# A nanobody at the surface of RlpA

The surface of interest on RlpA, a probable bacterial endolytic peptidoglycan transglycosylase, consists of short strands joined by a loop and flanked by further loops. It mixes exposed backbone with charged and aromatic side chains, and a nanobody covers it using both its complementarity-determining regions (CDRs) and its framework. All structures and binding effects described here are computed, not measured.

Target sequence: MPRLSAVLLASVVTASACGASALETRTGRASYYSDALAGRSTASGEPYDPGELTAATRDLPFDTRVRVTRVDTGESVVVRVNDRGPFGDRRRIIDLSRAAAERLHMIREGVIEVRVEILAED

Starting nanobody: QVQLVESGGGLVQPGGSLRLSCAASRSSISDYNVGWYRQAPGKERESVASHTSSGSTYYADSVKGRFTISRDNAKNTVYLQMNSLKPEDTAVYYCTTYLGLLSPYSWGQGTQVTVSS

Structure prediction before any mutation:
Amino acid sequence: MPRLSAVLLASVVTASACGASALETRTGRASYYSDALAGRSTASGEPYDPGELTAATRDLPFDTRVRVTRVDTGESVVVRVNDRGPFGDRRRIIDLSRAAAERLHMIREGVIEVRVEILAED
Amino acid sequence: QVQLVESGGGLVQPGGSLRLSCAASRSSISDYNVGWYRQAPGKERESVASHTSSGSTYYADSVKGRFTISRDNAKNTVYLQMNSLKPEDTAVYYCTTYLGLLSPYSWGQGTQVTVSS
Repeated sequence: MPRLSAVLLASVVTASACGASALETRTGRASYYSDALAGRSTASGEPYDPGELTAATRDLPFDTRVRVTRVDTGESVVVRVNDRGPFGDRRRIIDLSRAAAERLHMIREGVIEVRVEILAED
Repeated sequence: QVQLVESGGGLVQPGGSLRLSCAASRSSISDYNVGWYRQAPGKERESVASHTSSGSTYYADSVKGRFTISRDNAKNTVYLQMNSLKPEDTAVYYCTTYLGLLSPYSWGQGTQVTVSS
């Protein structure tokens, strides 16, 4: 009796484990912008600043905060969505600013596997 | 592919005004973000103003309060109203359409704005 109920309760308990409310989790690949794009307009209208923690997604509202976790290392960074894309390869789910990519130690690799957690507004 | 042709540039005195127009053809601009960039001699091209497809606007700090970007989707045209012009506004002004930072940008050929006594 309690073990079947505990399994169902464990599923509910897993939902409460986040410090910040995570609305949704996505998995896929991340890449990052070239510094040559500095100062060009993003889809939000603001210019790209390689030193800010920002990202592109296809569908999240601008100013949405997401936690990007590098799967093989567990390192993570929180970024603000201010751009649209990537549009080509469906496996790529996010493009990161240079600063965000540096925090994930991904510059040399260029493309990594990530988990993206969509954070609730405060 | 969107084609863009700018017009309305010219010589103007400091404190004066100009209105730039950007006529688009071959595709509607209504789903695109649009913008104005400028390039002064010896400087890199810089974003001046953007008008997103959802209606939000962005302005560079150097032009905020003096320049206004607008669009008329029915006329397939983008505008830049430039007031209180200063010599440092002297540049070639380019109209552009884009979807995001990594999308292909469409550019016009540019129009010269010269602010001089």

Residues are numbered sequentially along each chain, not by an antibody scheme. Every substitution is in the nanobody, and each candidate is built on and compared with the baseline, the best design up to that point.

At the outset, the nanobody's framework residues Tyr37 and Ser47 hydrogen-bond to the target's Ser41. CDR2 lies along target residues Ser44 to Pro47, while CDR3 reaches from Arg40, Ser41 and Thr42 across to Tyr33, Leu37 and Phe87.

## The Ser44 loop and the Tyr33 patch of RlpA

With the starting design as the baseline, T52A in CDR2 is predicted to keep affinity about the same. Alanine rests against the target's Ser44 as threonine does, so the hydroxyl and extra methyl seem dispensable. Elsewhere, the nanobody's Asn33 gains contact with target Ala43, while its Tyr37 loses the hydrogen bonds to Ser41. The baseline stays.

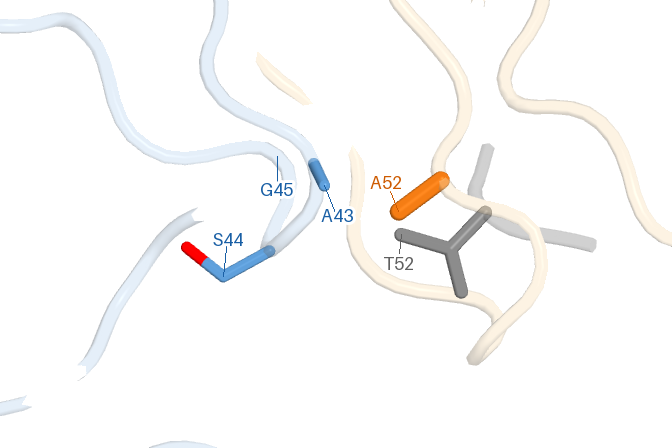
T52A beside the target's Ala43, Ser44 and Gly45, with the old side chain in gray, the new one in orange and target residues in blue. These views use one predicted model apiece and draw its polar contacts as dashes; the text follows the consensus of the predictions, so the two can differ.

For L101W in CDR3, the computed consequence for complex formation is a loss. Leucine nestles among the target's Tyr33, Leu37, Arg40 and Tyr48, and its backbone hydrogen-bonds to Asp83. With tryptophan, no reliable binding arrangement emerges, perhaps because the rigid indole is too large for this enclosed site. Leucine is retained.

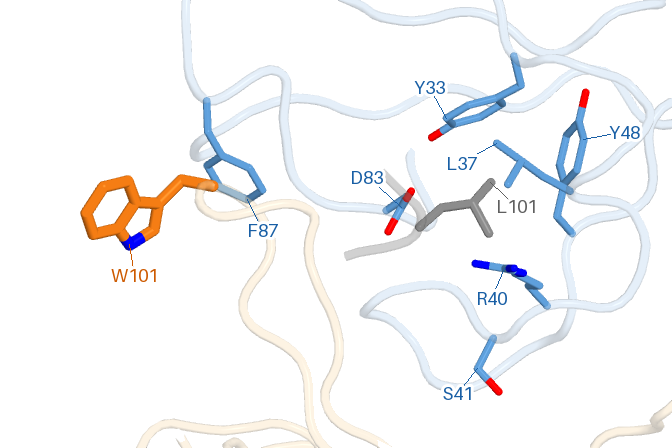
L101W laid onto the earlier design's pose, among the target's Tyr33, Leu37, Arg40, Tyr48 and Asp83.

## The strands bearing RlpA's Arg40 and Pro47

The modelled interface for T52A together with Y105F is far better than the baseline's. In CDR3, Tyr105 hydrogen-bonds to the backbone of target Ser41, whereas phenylalanine lies against Arg40, whose long, flat-ended side chain is a good partner for a ring. Ala52 only grazes the target, and the nanobody's Ser50 gains a hydrogen bond to the Gly45 backbone. Since T52A alone is neutral, Y105F probably supplies the gain, although it may depend on the pairing. Both substitutions enter the baseline.

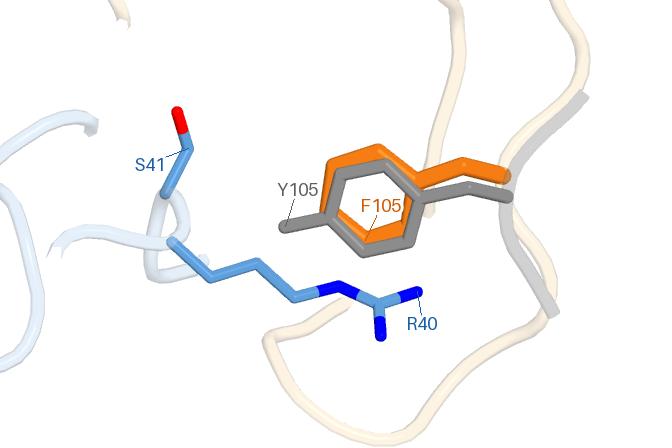
Y105F beside the target's Arg40 and Ser41.

Following F105L, predicted binding is greatly reduced. Phenylalanine's contact with target Arg40 gives way to a complex that cannot be modelled with confidence. Leucine is also hydrophobic, so the flat ring appears to be what matters, and Phe105 stays.

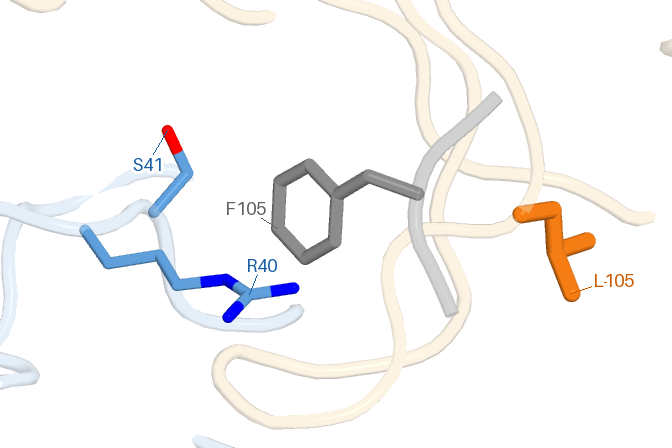
F105L laid onto the earlier design's pose, near the target's Arg40 and Ser41.

Relative to the baseline, Y58L combined with F105W sharply lowers predicted affinity. In CDR2, Leu58 still meets the target's Gly45, Glu46 and Pro47, though with less flat surface than tyrosine offers. Trp105 sits against Ser41 instead of Arg40. Either substitution could be responsible, and neither is kept.

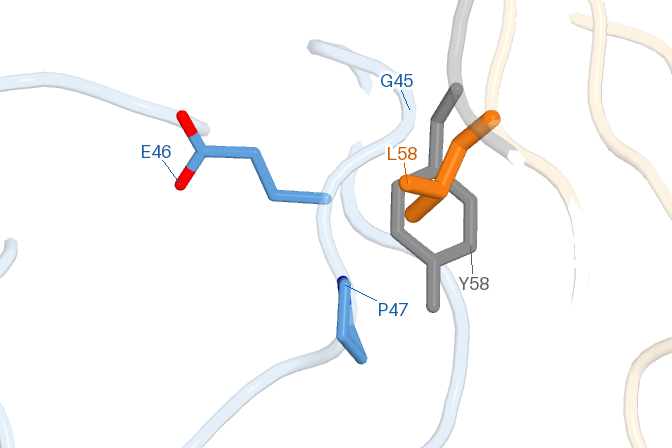
Y58L against the target's Gly45, Glu46 and Pro47.

Y58N brings a large computed loss in complex formation. Tyrosine spans the target's Gly45 to Pro47, but the asparagine candidate has no dependable placement. Aromatic rings pack well on proline and exposed backbone, a role a small amide probably cannot fill. The baseline is unchanged.

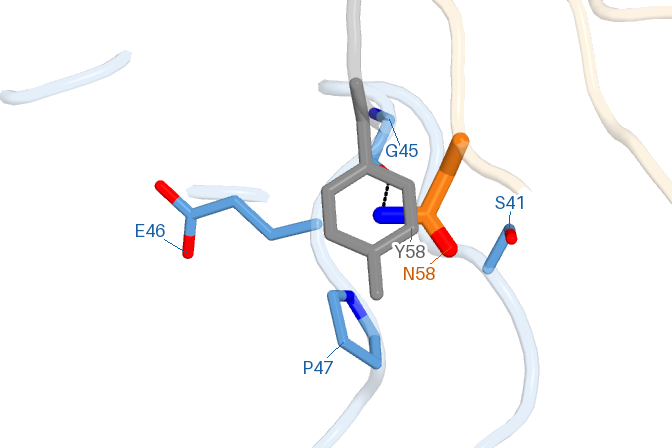
Y58N near the target's Ser41, Gly45, Glu46 and Pro47.

## The loop bearing RlpA's Arg84 and Phe87

The modelled interface for G100L in CDR3 is far worse than the baseline's. Glycine makes only glancing contact with the target's Ser41, Ala43, Asp83 and Arg84, and with leucine the position of the nanobody becomes uncertain. A branched aliphatic side chain may fit this space poorly. It is not carried forward.

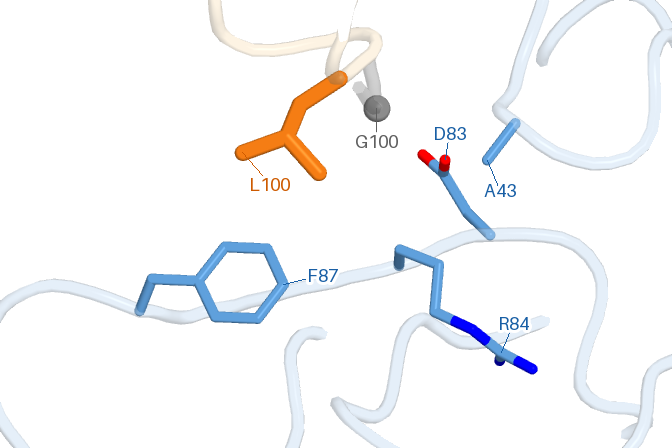
G100L near the target's Ala43, Asp83, Arg84 and Phe87.

Following L99V in CDR3, predicted binding is essentially unaltered. Both side chains touch the target's Phe87, suggesting that a smaller hydrophobic group suffices here. With no advantage to valine, the baseline keeps leucine.

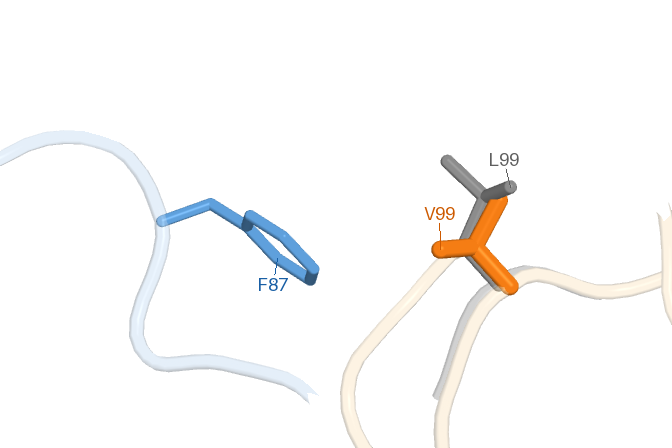
L99V beside the target's Phe87.

Against the same baseline, G100Y greatly raises predicted affinity. Where glycine offers almost nothing, tyrosine lies against the target's Arg84 and Phe87. The nanobody's Asn33 also gains a hydrogen bond to the Ala43 backbone, and its Leu102 regains a contact with target Leu37 that was lost with the T52A and Y105F pair. Given the result with leucine, bulk alone is an unlikely explanation; a planar ring probably suits the neighbouring guanidinium and phenyl groups. Tyr100 joins the baseline.

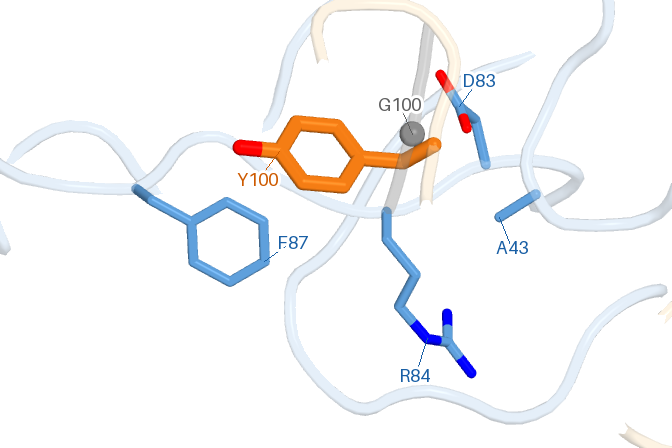
G100Y among the target's Ala43, Asp83, Arg84 and Phe87.

## Charged residues around the site

For S56R in CDR2, the computed effect on complex formation is a gain. Serine scarcely reaches target Ser44. Arginine packs against Ser44 and Phe62, hydrogen-bonds to the Ser44 backbone and forms a salt bridge with Asp63. These additions apparently outweigh the nearby positive charge of the target's Arg80, and Arg56 is carried forward.

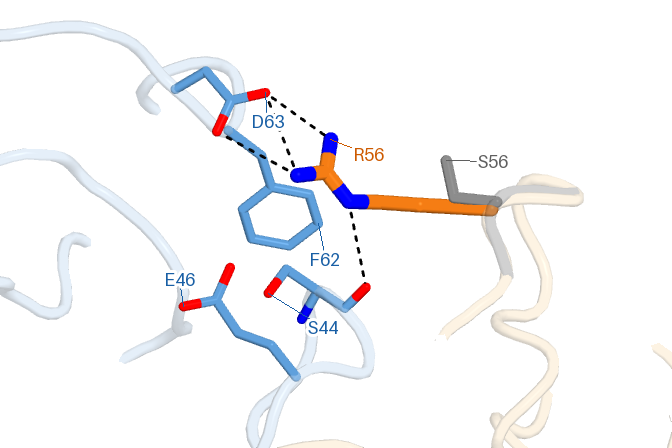
S56R with the target's Ser44, Glu46, Phe62 and Asp63.

The modelled interface for S103E in CDR3 is worse than the baseline's. Serine hydrogen-bonds through its backbone to target Arg40. Glutamate, despite its complementary charge, makes no lasting contact, and the nanobody's Leu101 and Leu102 lose contact with Thr42 and Leu37 respectively. The acid may unsettle this stretch of the loop, and serine stays.

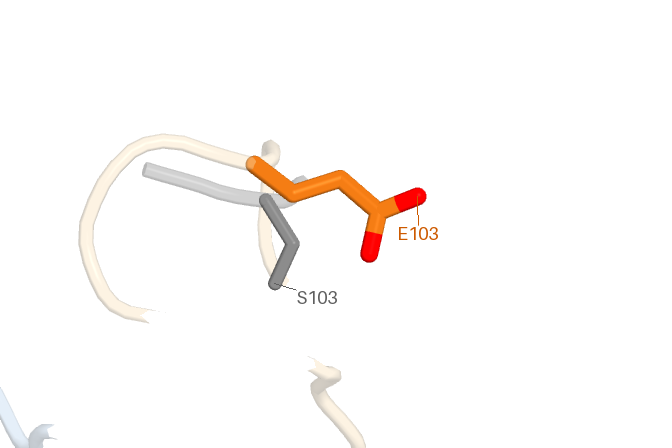
S103E, with no target residue close enough to be drawn.

## The stretch from RlpA's Ser41 to Pro47

Following Y98L in CDR3, predicted binding is greatly reduced. Tyrosine covers the target's Ser41 and Thr42 and hydrogen-bonds to the Thr42 backbone, whereas leucine touches only Ser41. The nanobody's Asn33 picks up a bond to Thr42, but its Tyr37 loses one to Ser41 and its Arg56 leaves Ser44. Tyr98 thus seems to help seat its neighbours, and it is retained.

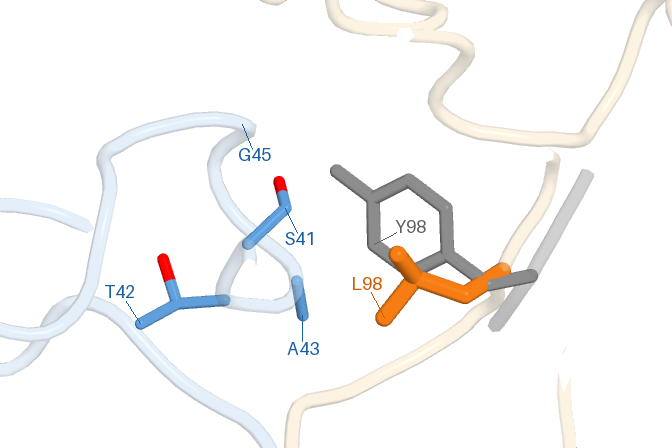
Y98L beside the target's Ser41, Thr42, Ala43 and Gly45.

Compared with the baseline, Y58A together with Y98S sharply lowers predicted affinity. The candidate removes the rings covering the target's Gly45 to Pro47 and Ser41 to Thr42, and no credible complex is obtained. The share due to each substitution cannot be separated, and both tyrosines stay.

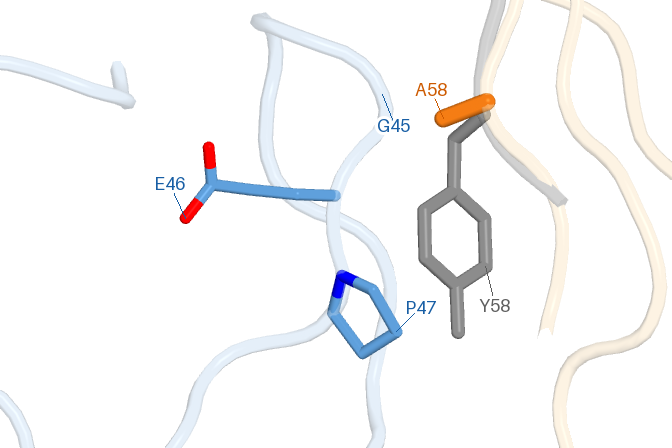
Y58A laid onto the earlier design's pose, near the target's Gly45, Glu46 and Pro47.

Y58N, now on the baseline containing Arg56 and Tyr100, causes a large computed loss in complex formation. Asparagine reaches the target's Gly45 and Glu46 but not Pro47. The nanobody's Arg56 loses its hydrogen bond to Ser44, and its Tyr98 and Leu101 lose their packing on Thr42. Gains elsewhere do not appear to make up for the missing ring, so Tyr58 remains.

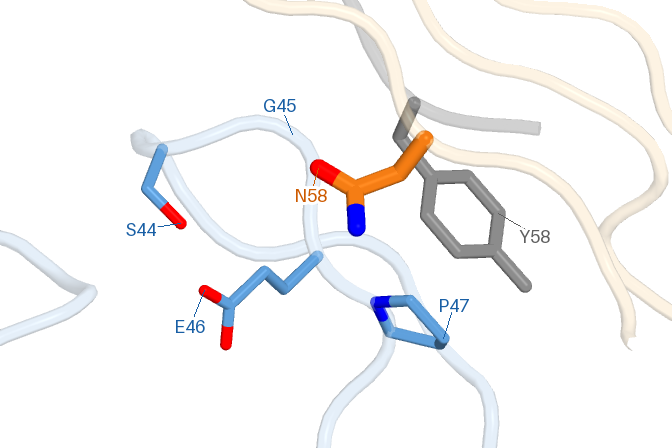
Y58N along the target's Ser44, Gly45, Glu46 and Pro47.

## CDR3 and the flanks of the site

The modelled interface for Y100V is far worse than the baseline's. Valine still touches the target's Arg84 and Phe87, but the nanobody's Asn33 loses its bond to Ala43 and its Leu101 loses contact with Thr42. Reaching the same partners seems insufficient without a broad aromatic face. Tyr100 is kept.

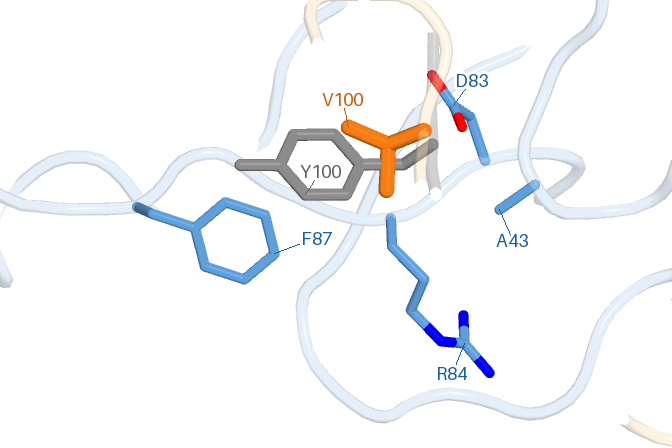
Y100V among the target's Ala43, Asp83, Arg84 and Phe87.

Following F105T, predicted binding is greatly reduced. Phenylalanine, which in this baseline covers both Arg40 and Ser41 of the target, is replaced by a threonine that hydrogen-bonds to Arg40. The nanobody's Leu101 again loses Thr42. An exposed hydrogen bond competes with water and is probably a poor exchange for ring packing. The baseline stands.

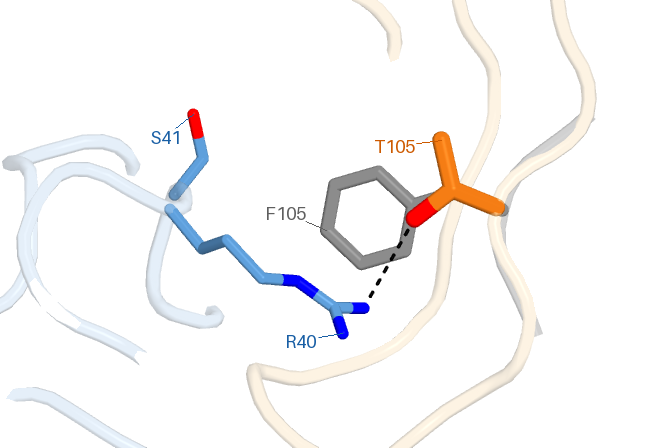
F105T beside the target's Arg40 and Ser41.

Measured against the baseline in the models, Y98N sharply lowers affinity. Asparagine hydrogen-bonds to the backbone of target Ser41 but gives up tyrosine's packing and its bond to Thr42. The nanobody's Asn33 bonds to Thr42 instead, while its Tyr37 loses its hydrogen bonds to Ser41. Like leucine, asparagine seems to lack tyrosine's combination of reach, surface and polarity, and it is not kept.

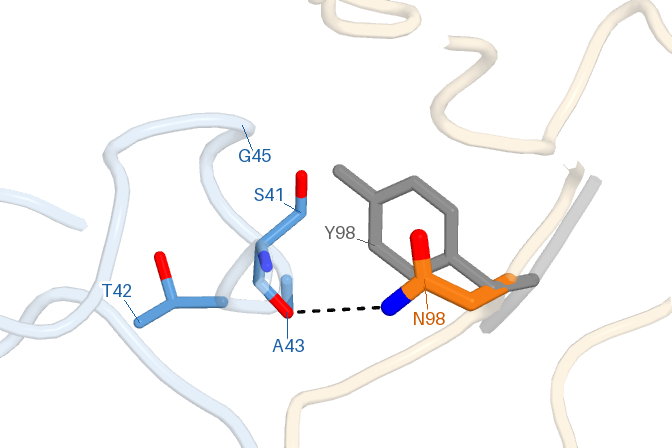
Y98N beside the target's Ser41, Thr42, Ala43 and Gly45.

For Y58K with Y100G, the computed consequence for complex formation is a large loss. The rings against the target's Pro47 and against Arg84 and Phe87 are both removed, and the complex can no longer be placed reliably. Lysine could in principle pair with target Glu46, but its own effect cannot be judged, because Y100G simultaneously reverses a large predicted gain. Neither is adopted.

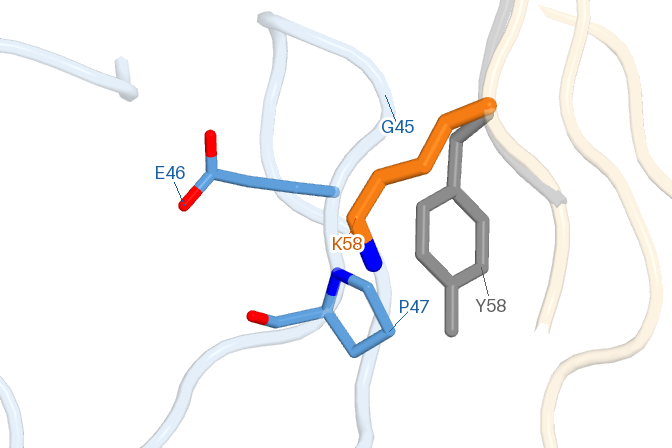
Y58K laid onto the earlier design's pose, near the target's Gly45, Glu46 and Pro47.

The modelled interface for S103D is worse than the baseline's. Serine's backbone hydrogen bond to target Arg40 disappears, and aspartate merely brushes that residue. As with glutamate, no salt bridge forms, suggesting that this position contributes through backbone placement rather than charge. Serine is retained.

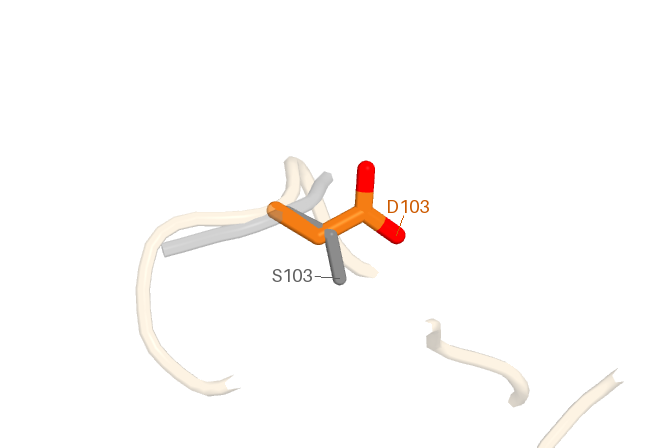
S103D, with no target residue near enough to be shown.

## The interface as a whole

The best design carries T52A, S56R, G100Y and Y105F. It is predicted to bind far better than the starting nanobody, and its interface is modelled with confidence.

Final nanobody: QVQLVESGGGLVQPGGSLRLSCAASRSSISDYNVGWYRQAPGKERESVASHASSGRTYYADSVKGRFTISRDNAKNTVYLQMNSLKPEDTAVYYCTTYLYLLSPFSWGQGTQVTVSS

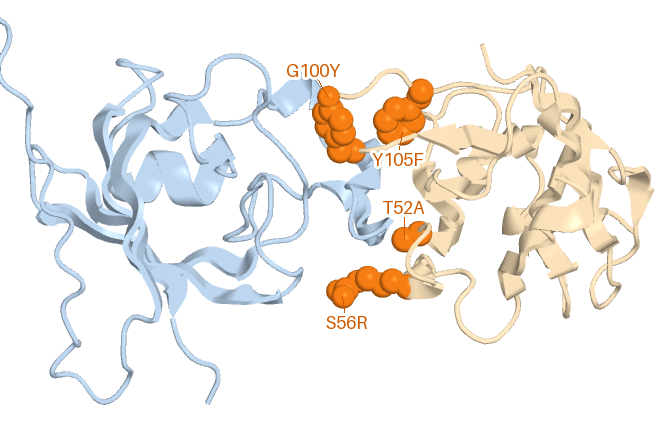
The whole final complex, with the target in pale blue, the nanobody in pale orange and the side chains that differ from the start as orange spheres.

The predictions favor a binder that lays aromatic rings on this surface: Tyr58 over the target's Gly45 to Pro47, Tyr98 over Ser41 and Thr42, Tyr100 against Arg84 and Phe87, and Phe105 against Arg40. They also favor leucine at nanobody position 101, beside the target's Tyr33 and Leu37, and an arginine at 56 that can reach Asp63. Hydrogen bonds from the nanobody's Asn33, Tyr37, Ser50 and Ser103 accompany this packing, largely by engaging exposed backbone. Position 52 tolerates threonine or alanine, and position 99 leucine or valine.

The models argue against aliphatic or small polar replacements for the rings, tryptophan at 101 and acidic residues at 103. An opposite charge nearby is not enough: the added charge that is predicted to help is the one that reaches its partner and packs against the target along the way.